Designing a minibinder against a group II intron maturase-specific domain

The target was a group II intron maturase-specific domain-containing protein from Burkholderiaceae, possibly just one domain of it.

Target sequence: MPDGYKKRLRSYDFLGQNIRRYGKKLLIEPARKNVQSFLKKARDIIRRLWSAPQHRLIDALNPVIAGWAMYHRHVVAQETLSYVDSHIWYAIWQWAKRRHPKKRPDWVRRRYFHQIGVRRWVFGVATDEVDNSGHPLLQTLRTAASVTIERHPKVQSDANPYDREWYTYFAQRAAIRSRVSRARRKGNGRS

Starting binder sequence: MEEELEETKRLVREAREEFKELFREHFEEQMELVKELGLSRSVEREIERRLRKQYRKTMKEIRKTFKELLEDVEEPFRELEERERR

Structure prediction before any mutation:
Amino acid sequence: MPDGYKKRLRSYDFLGQNIRRYGKKLLIEPARKNVQSFLKKARDIIRRLWSAPQHRLIDALNPVIAGWAMYHRHVVAQETLSYVDSHIWYAIWQWAKRRHPKKRPDWVRRRYFHQIGVRRWVFGVATDEVDNSGHPLLQTLRTAASVTIERHPKVQSDANPYDREWYTYFAQRAAIRSRVSRARRKGNGRS
Amino acid sequence: MEEELEETKRLVREAREEFKELFREHFEEQMELVKELGLSRSVEREIERRLRKQYRKTMKEIRKTFKELLEDVEEPFRELEERERR
């Protein structure tokens, strides 16, 4: 590819801007030291709050995760996002397990994690509020990936990453998939 | 217990698949978006090539990370077995 071709990708319209941002993210990574410092900060919060209720842990972590992800959203590679999100998930899993040493792992999972649509490991706690369908809204832990990825498709349509419509959208997709699965089982009389 | 170790490993592997599915969905959304931009075919192919390369790197990173996490899950069990043998 000639260099002029690469420079042209930066000047495309709204959709081209999203592609240009993805191209930059694929070419630029945060320093490894910065990534490790961010993970240490998240782990320190999790350790300090080992006895706190789940909502307090989410309240403490979400600003740190969202802040780091927003600051780096144009330069962070997807493999870096998957790395940090996986390690935060593991630290959260250890936090949950440590609180219930005599409970089976699956009980611990069901206690602190939820299935929302195709996502089976959403760390979250029910709130007093309900969505448009009457289901409880969850206060959930953000992933770094969700902050950066939501920014690309929805930012230019006035989407807010913290918008309850995103939450409701995922809950509605989960309900639709559950209804399809139940209908198939009722038709069979099995499973 | 060995039963709880195996249950934990199964759950960790499930989380691995969850992360693979999440980033696969994002890759597929990116690929679909590229096709809708009306770019020349050569520009489109180059962007798609870069996205596929990024996707492969992401899958390798997830596999590597979860291999390490599974090893961490096993470590206390191996230490207990070694003490019982000694």

All structures and binding effects described here were predicted, and none was measured.

The first candidate combined A15I, E18K, F19Y and E61R. In the binder's first helix, A15 lay against target W89 and W121, E18 formed a salt bridge with target R120, and F19 touched target D85, S86 and W89. In the second helix, E61 met target E79 and Y83. The candidate came out behind in the prediction, with no reliable placement on the target. Putting lysine beside an arginine may have hurt, but no mutation could be singled out.

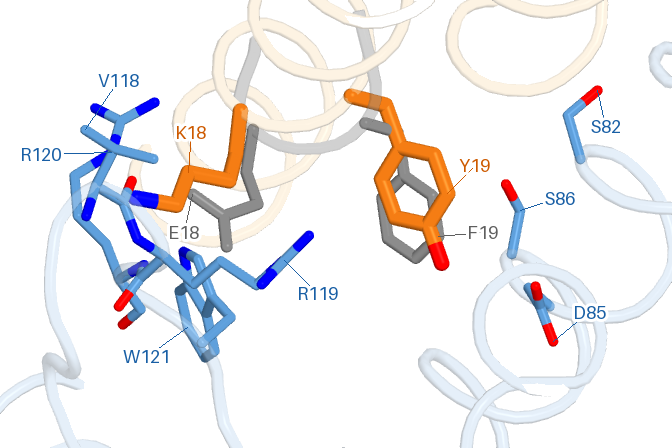
F19Y and E18K overlaid on the earlier pose near target S86, R120 and W121, with old side chains gray, new ones orange and target residues blue. Each close-up shows one of several predicted models, with close polar atoms joined by dashes; the text follows the consensus of the predictions, so the two can differ.

R50L changed a second-helix arginine that had no lasting contact with the target. The calculation disfavored it and found no dependable binding arrangement. The contacts did not explain why.

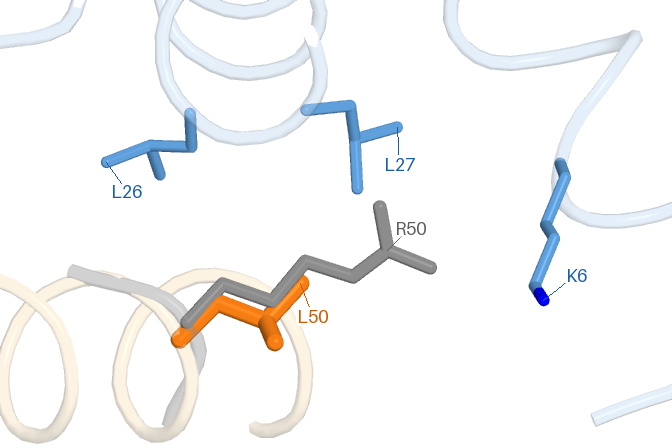
R50L overlaid on the earlier pose, with target K6, L26 and L27.

L33F enlarged a first-helix leucine that also lacked a stable target contact. This candidate was expected to be a much weaker binder, and its position was uncertain. The rigid ring might have been hard to accommodate, though no contact showed this.

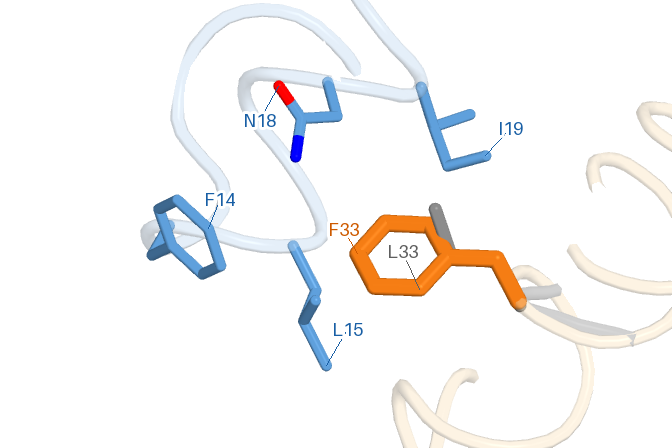
L33F overlaid on the earlier pose, with target F14, L15, N18 and I19.

E14L replaced a first-helix glutamate that formed salt bridges with target R109 and R120. It came out far behind in the prediction, without a trustworthy pose. Leucine cannot pair with arginine, so the likely cost was the loss of charge complementarity at this basic patch.

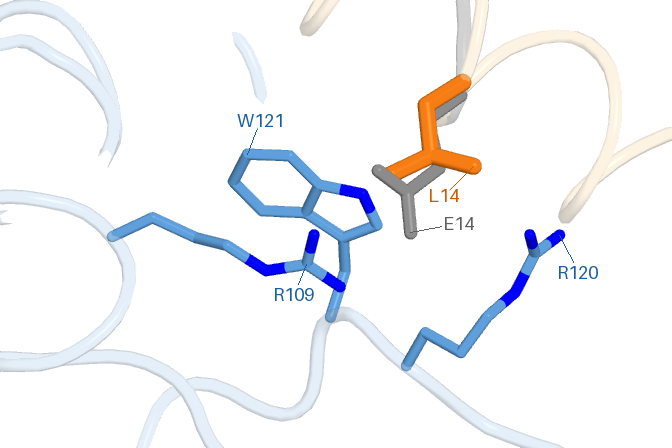
E14L overlaid on the earlier pose, with target R109, R120 and W121.

F23D altered a first-helix ring that rested against target Q78, L81, S82 and A145. The candidate was disfavored by the calculation and could not be placed with confidence. Aspartate probably covered too little of this uncharged surface, and burying its charge would have been costly.

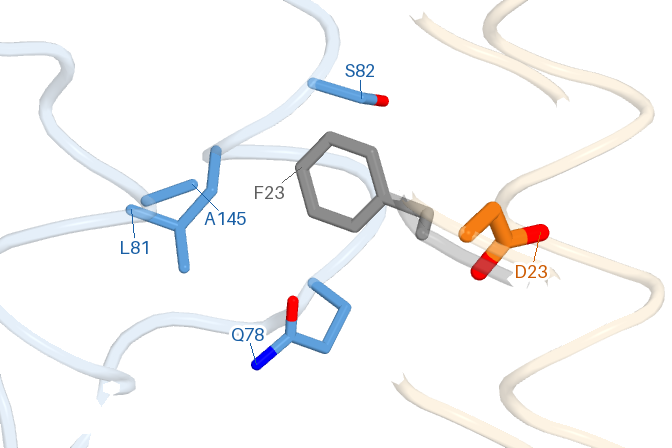
F23D overlaid on the earlier pose, with target Q78, L81, S82 and A145.

The next candidate carried A15W, F19V, E25P and E46K. Binder A15 and F19 both touched target W89, while E25 only grazed target V118 and E46 grazed target Y5. It was expected to be a far weaker binder, and no convincing complex emerged. Tryptophan could have crowded the space that alanine occupied, and proline tends to disrupt helices, but these effects were not separated.

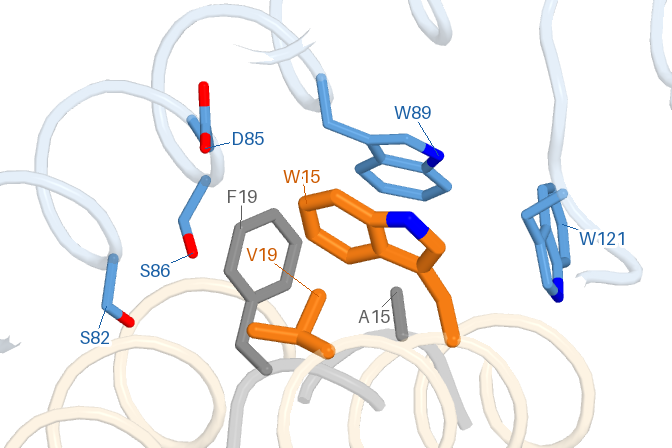
A15W and F19V, with target D85, S86, W89 and W121.

E61M changed the second-helix glutamate lying against target E79 and Y83. The calculation strongly favored it, and it became the incumbent. Methionine kept both neighbors, and the binder shifted: E18 gained a hydrogen bond to the backbone of target W121, Q30 reached target L15, and R50 reached target Y22. The likely benefit was removing a negative charge beside target E79 while offering a flexible, nonpolar chain to the ring of target Y83.

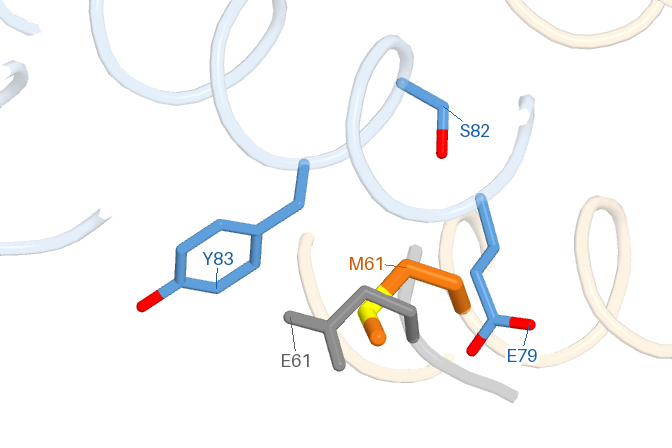
E61M, with target E79, S82 and Y83.

Q30E added a charge in the first helix, where glutamine touched target L15 and donated or accepted a hydrogen bond at target Q78. This candidate came out ahead in the prediction and was carried forward. E30 itself had no persistent contact, and the pose moved again. Binder I47 traded target I19 for Y169, binder L39 left target Y12, and binder E14 lost its salt bridge to target R120. The gain may have reflected this repositioning, since no direct contact accounted for it.

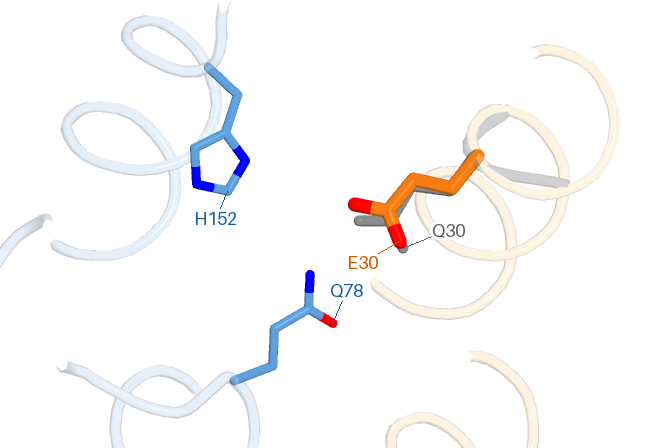
Q30E with the old binder overlaid on the new pose, near target Q78 and H152.

E18K, H26F, L51I and D72E were then tried together. Binder E18 formed a salt bridge with target R119 and a hydrogen bond to the backbone of target R120. Binder H26 touched target I149 and was hydrogen-bonded to target Q78, L51 brushed target Y169, and D72 was hydrogen-bonded to target Y90. The candidate fell far behind the incumbent in the prediction, with no settled pose. The charge reversal at binder position 18 was again a plausible cause, though it was never tested alone.

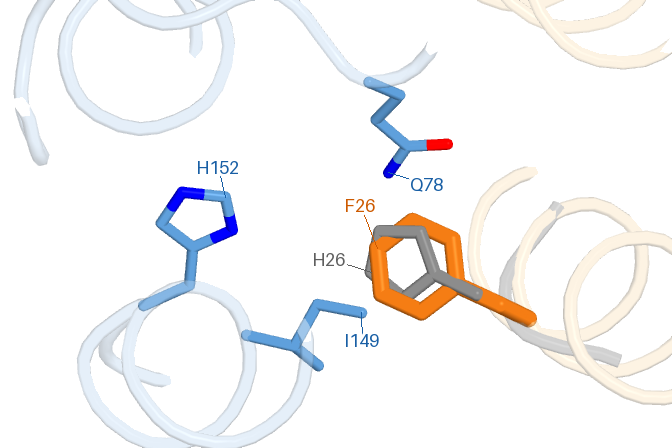
H26F overlaid on the earlier pose, with target Q78, I149 and H152.

Another candidate joined E4A, E18F, M61Y and T65Y. Binder E4 touched target P105, E18 paired with target R119, M61 lay against target E79 and Y83, and T65 met target H87. It was expected to be a weaker binder. The pose was different: A4 had no lasting contact, F18 met target K41, Y61 met target R73, and Y65 met target A66. Losing the acid at position 18 while adding bulky rings may have made the previous site less suitable.

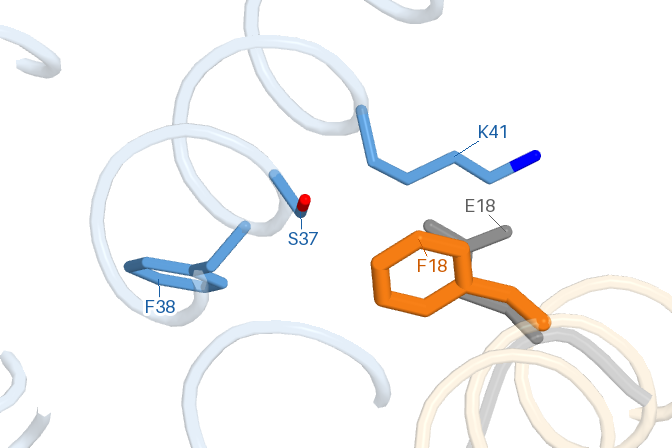
E18F with the old binder overlaid on the new pose, near target S37, F38 and K41.

F23Y, H26F, L37A and L69F came next, as a group. In the first helix, F23 touched target Q78, L81, S82 and A145, H26 met target Q78 and I149, and L37 had no regular partner. In the second, L69 touched target Y90. The calculation favored the candidate, making it the incumbent.

Binder Y23 stayed against target Q78 and S82 and hydrogen-bonded to the latter's backbone. Binder F26 kept target I149, A37 met target Y169, and F69 spread across target S86, H87, W89 and Y90. Elsewhere, binder E14 regained its salt bridge to target R120, E30 reached target Y169, and L33 reached target R177. Broader aromatic contact and the new hydrogen bond plausibly helped, but credit belonged to the set. H26F had now appeared in both a favored and a disfavored group, showing how little a combination reveals about one member.

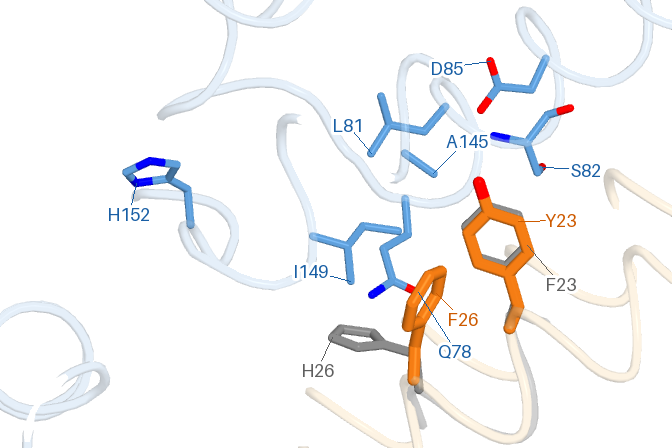
F23Y and H26F, with target Q78, L81, S82, A145 and I149.

F19K replaced the first-helix ring lying against target D85, S86 and W89. The candidate came out about level in the prediction, so the incumbent stayed. Lysine only skimmed target D85 and S86. Binder E18 gained contacts with target R120 and the backbone of target W121, while binder E25 lost its salt bridge to target R119 and E46 left target Y162. These changes may have balanced, and the ring appeared dispensable in this setting.

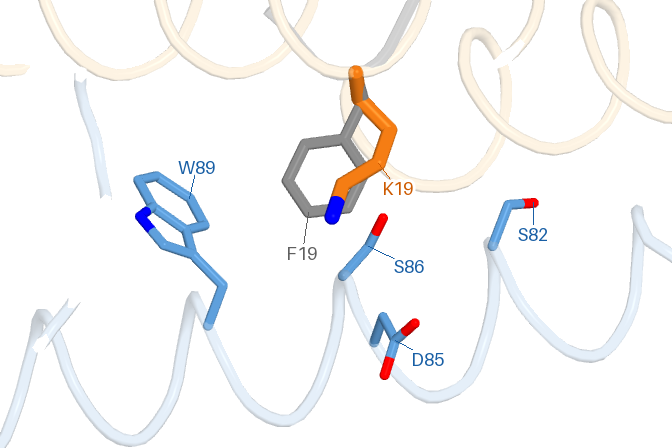
F19K, with target S82, D85, S86 and W89.

T58A shortened a second-helix threonine that touched target E79 and was hydrogen-bonded to its backbone. The calculation showed no real preference, and the mutation was not kept. Alanine met target Q78, and binder Y23 gained hydrogen bonds to target D85 and the backbone of target L81. That may have offset the lost threonine bond and other losses, including the salt bridge from binder R50 to target D163.

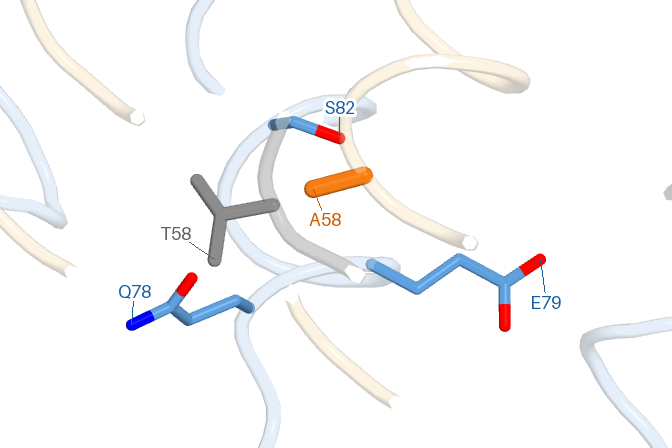
T58A, with target Q78, E79 and S82.

K57R exchanged a second-helix lysine that lay against target E79. It was expected to bind about as well as the incumbent and was not adopted. Arginine touched the same residue, presumably because either long, positive side chain suited this acidic neighbor.

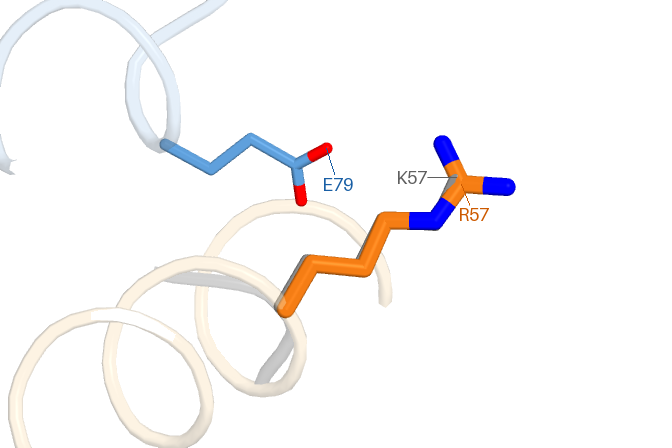
K57R, with target E79.

L11M changed a first-helix leucine nestled against target W93, P105 and W121. The prediction was essentially a tie, leaving the incumbent in place. Methionine kept both tryptophans and touched target R109 instead of P105, suggesting that either nonpolar chain could fill this space.

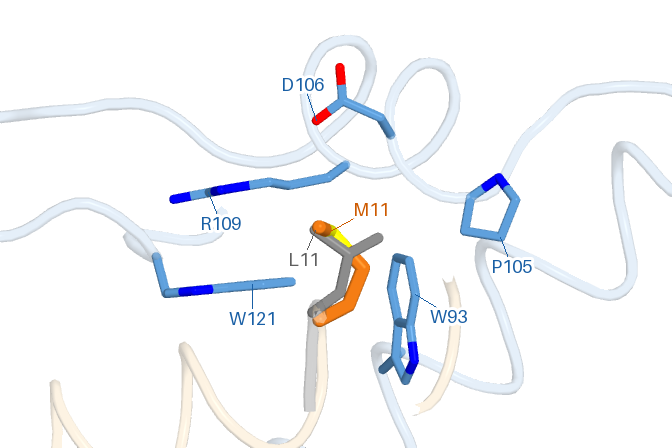
L11M, with target W93, P105, R109 and W121.

The best design overall therefore carried F23Y, H26F, Q30E, L37A, M at position 61 from E61M, and L69F. It came out far ahead of the starting design in the prediction, and its interface was modelled with confidence.

Final binder sequence: MEEELEETKRLVREAREEFKELYREFFEEEMELVKEAGLSRSVEREIERRLRKQYRKTMKMIRKTFKEFLEDVEEPFRELEERERR

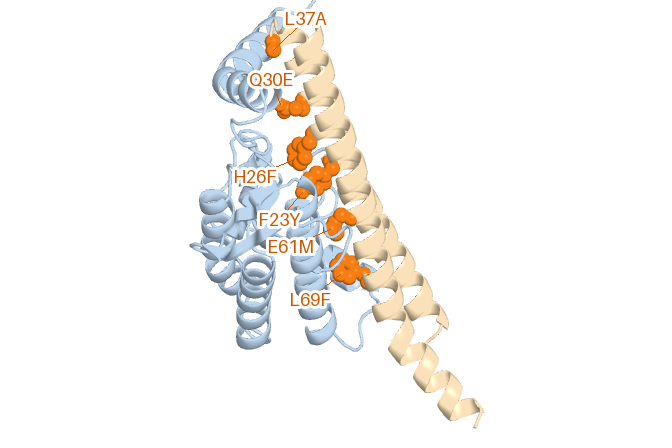
The whole final complex, with the target pale blue, the binder pale orange and side chains that differ from the start as orange spheres.

The predictions favored a binder with acids facing the target's arginines. Binder E14 paired with target R109 and R120, and replacing it with leucine was very costly. Binder E18, E21 and E25 added salt bridges to target R119 or R120, while E29, E30 and E32 paired with target R177, R173 and R184, respectively. Beside target E79 and Y83, the preference was instead for methionine over glutamate at binder position 61, the largest gain from a single mutation.

Nonpolar and aromatic side chains carried much of the remaining modelled interface. Binder position 11 accepted leucine or methionine against target W93 and W121, and a small A15 fitted against target W89 and W121. Rings at binder positions 23, 26 and 69 met target S82, I149 and the W89 and Y90 patch, respectively, though the final choices were favored only as a group with A37. Positions 19, 57 and 58 tolerated the single mutations tried.

The calculations argued against losing the acid at binder position 14 or placing aspartate at 23. Less directly, they cautioned against replacing E18, enlarging A15 or putting proline within a helix. They also favored retaining L33 and R50, which had no stable partners at first but in the final model met the target helix around I176 and the target's Y162 and D163, respectively.